# Varying a minibinder against an apple O-methyltransferase domain protein

The target was the plant O-methyltransferase dimerisation domain-containing protein from Malus domestica.

Target sequence: MGSTGEAQTTPTQVSDEETNLFAMQLVNAPFLPIVLKAALELDLLEIMAKAGLGTFVSPTDLASQLPTKNPDDPVMLDRMMHLLVSYSILTYSLSMLPDDNVERLYGLGPICKFLT

Starting binder: QSIKERLKDFFVAAARKAFEEAVEAVGEDDDDDEDEALFEMFAFFHRLLNFDDSKLSPRERTFLKLQLVNKLLDARDDFLEALARRRR

Backbone model:
Amino acid sequence: MGSTGEAQTTPTQVSDEETNLFAMQLVNAPFLPIVLKAALELDLLEIMAKAGLGTFVSPTDLASQLPTKNPDDPVMLDRMMHLLVSYSILTYSLSMLPDDNVERLYGLGPICKFLT
Amino acid sequence: QSIKERLKDFFVAAARKAFEEAVEAVGEDDDDDEDEALFEMFAFFHRLLNFDDSKLSPRERTFLKLQLVNKLLDARDDFLEALARRRR
């Protein structure tokens, strides 16, 4: 954690901890664009937009609209969508399932009007 | 070229630039657990970045793309976990 505002600047006395944190930040940098690219190629944002502004969609509903019938699709979509929430591309709400499990429902964030 | 296609091209370029910077910055660190997870992560990232679906059906493209993204995220989780164990 430390003072990370200047993570890309490396004075000569940079510790191993600061170098390691910088490496973590660099390794994480490509994930947003590649995951967002995949979401666009899979038409995920377009599917959500057709559901309407302010509408939240389950990963299961989203999976049902894809050409595949893989039972793992909802879990894989949930992981992708949750990553996009962490970057404020999407929003989510929680829904209680009948078995006391919790499911995340996803909606478009404000930036998505420029992506659809 | 549509807005959707231009955005895909932009994200490919952004992802490639970020990937190349990450590879250069990490170098050849010698922690075996971190190196293995990092190598797998870069391999799956490279597969997604250079994904060629010209001979794939829509079903095959969707299946492989979801699998590759999921494997990339697994490798990312493994790498972050390895880093966390090291710092403890």

All structures and binding outcomes here came from prediction, not measurement.

## 1. Ala25→Val + Lys65→Arg

Binder Ala25 touched target Leu26, while Lys65 lay against target Ala38 and Leu42 and paired with Glu41. This variant's affinity was estimated to be higher than the starting design's, and it became the baseline. Val25 kept the Leu26 contact and Arg65 the salt bridge. Valine may have covered the hydrophobic patch better, but neither change was tested alone.

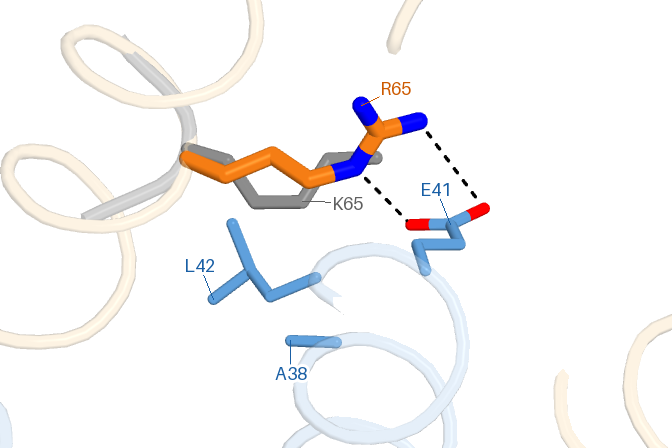
Lys65→Arg beside target Ala38, Glu41 and Leu42, with the old side chain gray, the new one orange and target residues blue. Throughout, dashed lines are the polar contacts of just the one model drawn; the description keeps to bonds found in a majority of the models.

## 2. Phe45→His + Arg59→Glu

Phe45 rested on target Pro30, Phe31 and Ile34, and Arg59 on target Pro67 and Thr68. The pair hurt predicted binding and was dropped. His45 lost Phe31, and Glu59 lost Thr68. A polar histidine probably suited that hydrophobic surface less well, though either change could have been responsible.

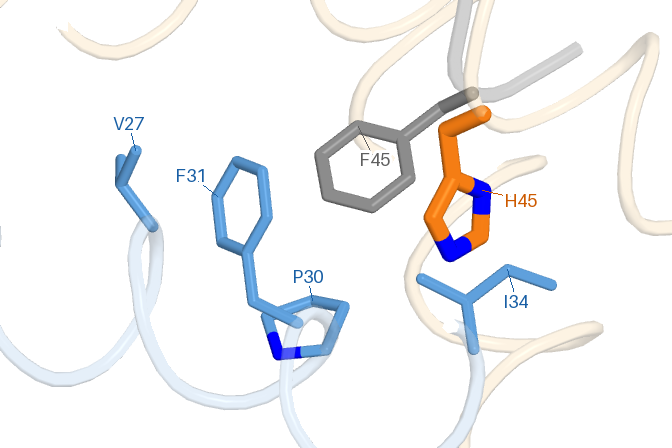
Phe45→His with target Val27, Pro30, Phe31 and Ile34.

## 3. Val12→Asp + Arg76→Ile

Val12 touched target Lys37, while Arg76 lay on target Phe31 and hydrogen-bonded to Asn28. The variant was expected to lose much of its affinity and was discarded. Its modelled placement was too uncertain for contacts to explain the loss.

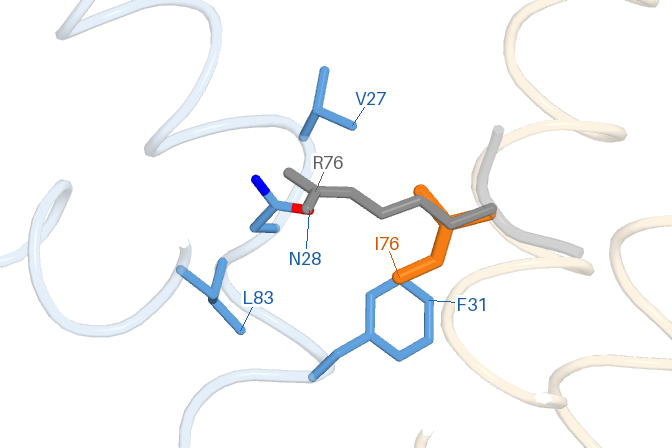
Arg76→Ile with target Val27, Asn28, Phe31 and Leu83.

## 4. Lys8→Ala

Lys8, in the binder's first helix, lay against target Leu40 and Glu41. Estimated affinity rose above the baseline's, and the change was kept. Ala8 only grazed those residues and target Lys37, while binder Phe19 gained contact with target Pro30. Removing a long, positive side chain near Lys37 may have let the helix settle better.

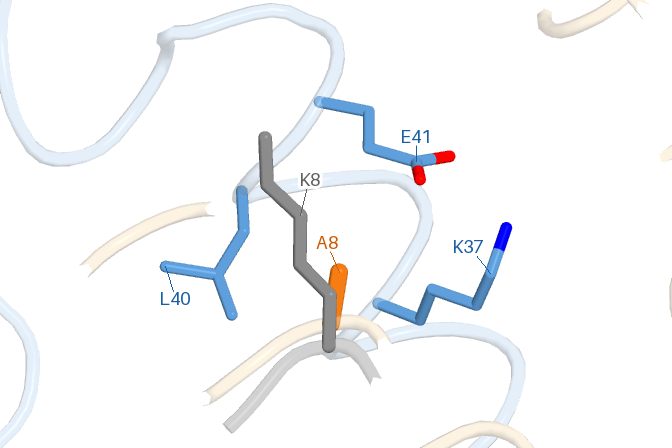
Lys8→Ala with target Lys37, Leu40 and Glu41.

## 5. Ala15→Ser + Thr62→Val

Ala15 sat on target Pro33 and Ile34, and Thr62 among target Leu42, Leu66, Pro67 and Thr68. Together the changes badly hurt predicted binding, so the baseline stood. Val62 kept its neighbors, but Ser15 traded Ile34 for Pro30, and binder Phe11 lost target Leu40 and Leu115. This suggested a disturbed first helix, without isolating the cause.

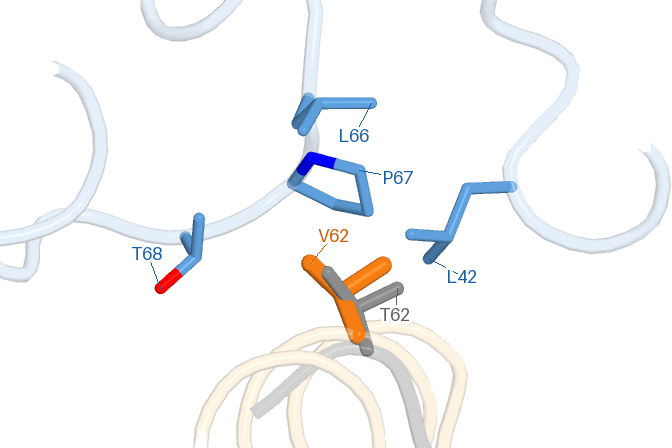
Thr62→Val with target Leu42, Leu66, Pro67 and Thr68.

## 6. Phe63→Tyr + Leu73→Phe

In the third helix, Phe63 brushed target Thr68 and Asn70, while Leu73 touched target Phe31 and made a backbone hydrogen bond to Arg79. The variant was predicted to lose affinity and was set aside. Tyr63 remained peripheral. Phe73 additionally reached target Val35, Met80 and Leu83 but lacked the hydrogen bond, perhaps because its ring shifted the fit.

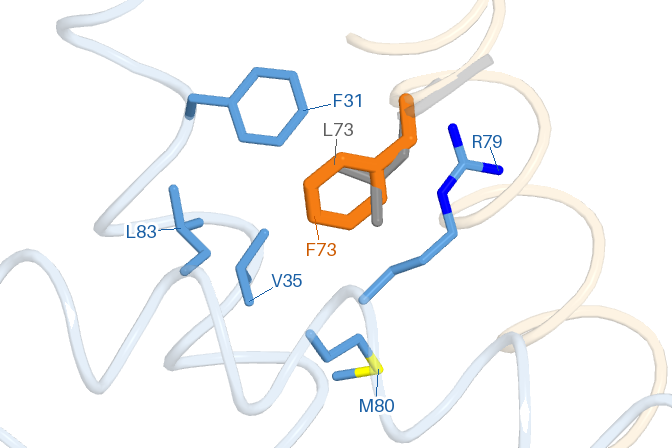
Leu73→Phe with target Phe31, Val35, Arg79, Met80 and Leu83.

## 7. Asn70→Leu + Arg86→Leu

Binder Asn70 touched target Met76 and hydrogen-bonded to Arg79, whereas binder Arg86 had no lasting target contact. Estimated affinity fell far below the baseline's, and neither change was kept. No reliable binding arrangement emerged. Leucine's side chain cannot hydrogen-bond, so losing the Arg79 link was a plausible but unproven cause.

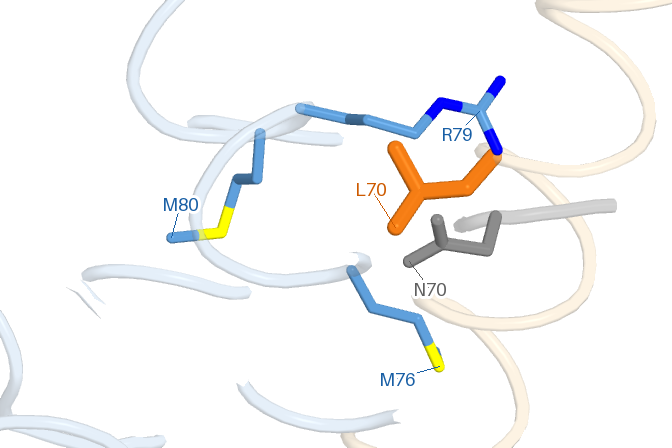
Asn70→Leu with target Met76, Arg79 and Met80.

## 8. Leu48→Phe + Asp77→Glu

Leu48, in the second helix, touched target Ile34, and Asp77 formed a salt bridge with target Arg79. These changes weakened modelled binding and were dropped. Glu77 kept the bridge and Phe48 added target Lys37, but binder Leu49 lost Ile34. The larger ring may have displaced its neighbor.

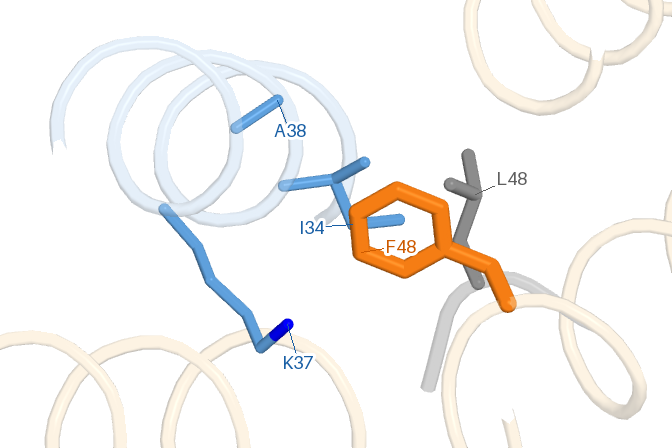
Leu48→Phe with target Ile34, Lys37 and Ala38.

## 9. Val12→Gln + Asp29→Leu

Val12 lay against target Lys37, while Asp29, in a binder loop, made no consistent target contact. The variant was predicted to gain affinity and became the baseline. Gln12 still touched Lys37, and Leu29 found no partner. Binder Phe42 gained target Val27, although binder Arg65 lost its salt bridge and Leu73 lost target Phe31. These mixed shifts did not clearly explain the gain.

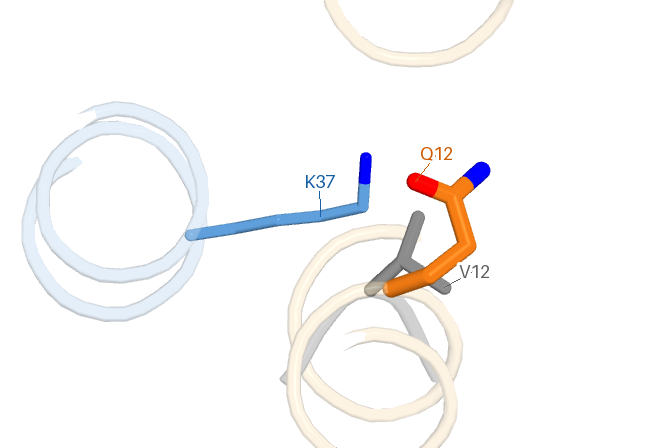
Val12→Gln with target Lys37.

## 10. Arg76→Lys + Ala84→Glu

Arg76 rested on target Phe31, and Ala84 lay outside the interface. Affinity was estimated to be close to that of the baseline, which stayed. Lys76 held the Phe31 contact, and Glu84 remained unengaged. Lysine's long, positive side chain apparently stood in for arginine's.

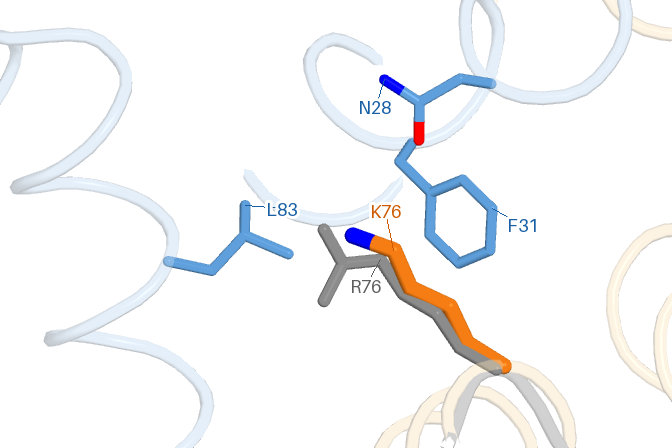
Arg76→Lys with target Asn28, Phe31 and Leu83.

## 11. Ala15→Ser + Arg87→Asn

Ala15 touched target Pro33 and Ile34, while Arg87 had no regular target partner. The pair hurt predicted binding and was not kept. Ser15 retained both contacts and added a hydrogen bond to Ile34's backbone, and Asn87 stayed free. Both Ser15 variants had fared worse, hinting that burying a hydroxyl there was costly, though each carried a second change.

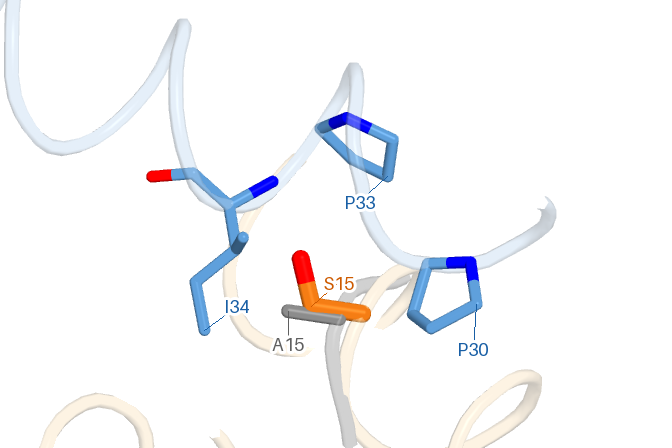
Ala15→Ser with target Pro30, Pro33 and Ile34.

## 12. Thr62→Val

Thr62 sat among target Leu42, Leu66, Pro67 and Thr68. The variant was expected to keep roughly the same affinity, and the baseline stood. Valine, similar in shape, touched the same residues, so the hydroxyl seemed dispensable. This pointed to Ser15, alone or in combination, as the trouble in variant 5.

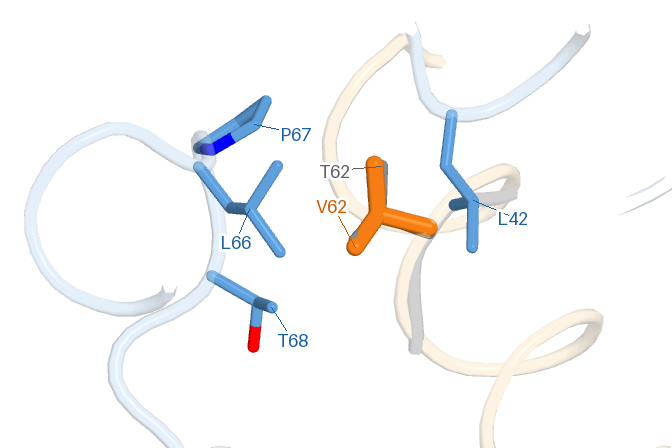
Thr62→Val among target Leu42, Leu66, Pro67 and Thr68.

## 13. Ala14→Gln + Thr62→Val

Ala14 skimmed target Pro33, and Thr62 occupied the site just described. Estimated affinity was near the baseline's, and neither change was adopted. Gln14 made fuller contact with Pro33, while Val62 kept threonine's neighbors. The added contact apparently contributed little.

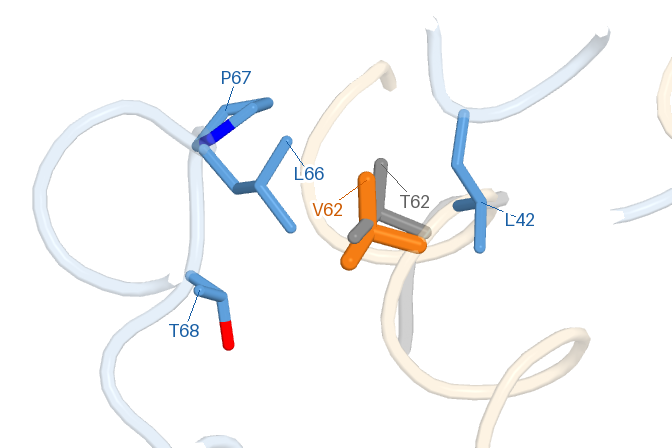
Thr62→Val beside target Leu42, Leu66, Pro67 and Thr68.

## 14. Leu48→Met + Leu73→Tyr

Leu48 touched target Ile34, and Leu73 met target Arg79 through packing and a backbone hydrogen bond. The changes sharply weakened predicted binding and were discarded. Met48 kept Ile34, and Tyr73 reached target Phe31 and hydrogen-bonded to Arg79's backbone. However, binder Met41, Leu66 and Phe79 lost target Phe31, Leu77 and Met24, respectively. As in variant 6, a ring at position 73 may have upset the fit, although it was never tested alone.

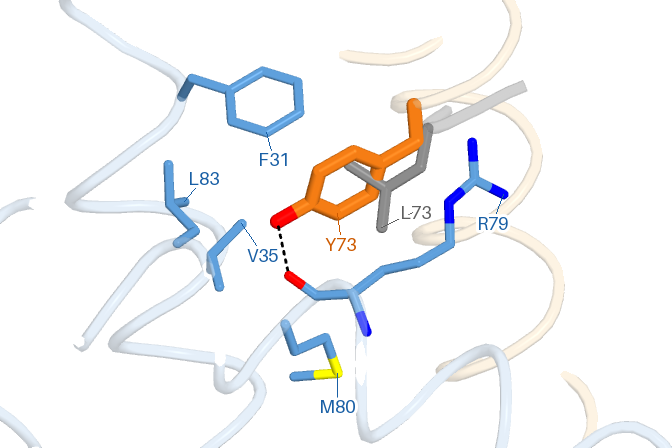
Leu73→Tyr with target Phe31, Val35, Arg79, Met80 and Leu83.

## 15. Leu66→His + Asp74→Arg

Binder Leu66 nestled against target Leu42, Met76 and Leu77, and binder Asp74 paired with target Arg79. The variant was predicted to lose a great deal of affinity and was dropped. His66 hydrogen-bonded to target Asn70 but lost both leucines, while Arg74 put a positive charge beside Arg79. Poorer hydrophobic packing and charge repulsion could both have contributed.

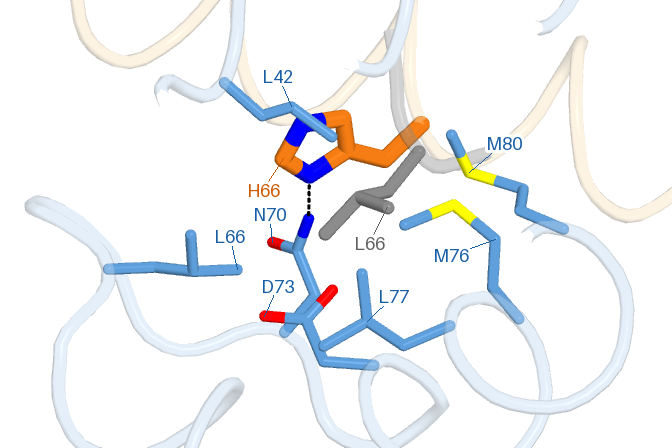
Binder Leu66→His with target residues including Leu42, Asn70, Met76 and Leu77.

## 16. Asp52→Asn

Asp52 lay in a binder loop without persistent target contact. Estimated affinity was lower than the baseline's, so aspartate stayed. Asn52 also had no target partner, while binder Leu73 regained target Phe31 and Arg76 hydrogen-bonded to target Asn28. The contacts did not account for the loss.

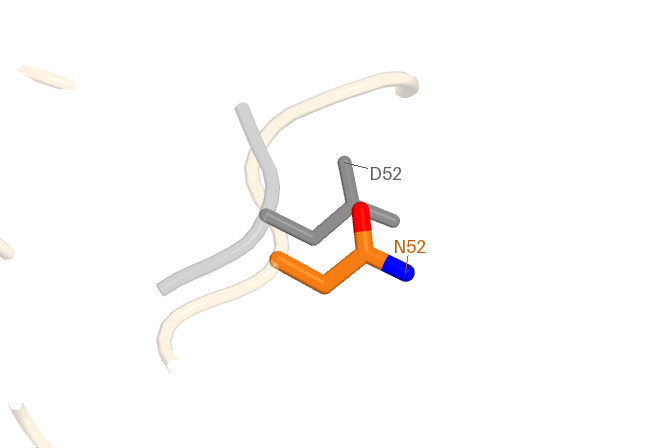
Asp52→Asn, with no target residue near enough to draw.

## The resulting design

Variant 9 was the best overall, with predicted binding far better than the starting design's and a confidently modelled interface. It carried Lys8→Ala + Val12→Gln + Ala25→Val + Asp29→Leu + Lys65→Arg.

Final binder: QSIKERLADFFQAAARKAFEEAVEVVGELDDDDEDEALFEMFAFFHRLLNFDDSKLSPRERTFLRLQLVNKLLDARDDFLEALARRRR

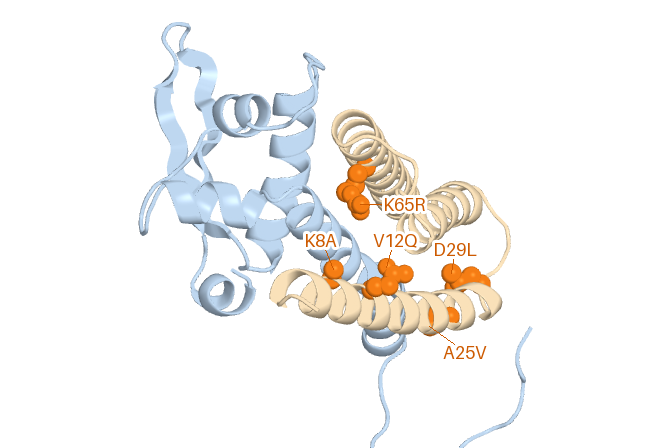
The final complex, with the target pale blue, the binder pale orange and side chains that differ from the start as orange spheres.

## What the predictions favored

The predictions favored hydrophobic cover along the target helix from Ala23 to Leu42. Binder Phe11, Ala15, Ala18, Phe19 and Val25 supplied it from the first helix, and Met41, Phe42, Phe45, Leu48 and Leu49 from the second. In the third, Leu66 and Val69 covered target Met76, Leu77 and Met80, while binder Asn70, Asp74 and Asp77 met target Arg79 with hydrogen bonds and negative charge.

A small side chain at binder position 8 was the only improvement isolated. Position 62 accepted threonine or valine, and position 76 appeared to accept arginine or lysine. Loop Asp52 was preferred over asparagine despite lying outside the interface.

Paired changes suggested, less firmly, avoiding polar replacements at binder positions 15, 45 and 66, aromatic rings at 48 and 73, a nonpolar residue at 70 and positive charge at 74. Preserving the existing hydrophobic fit and the partners of target Arg79 generally fared better in prediction than adding aromatic bulk or a new hydrogen bond.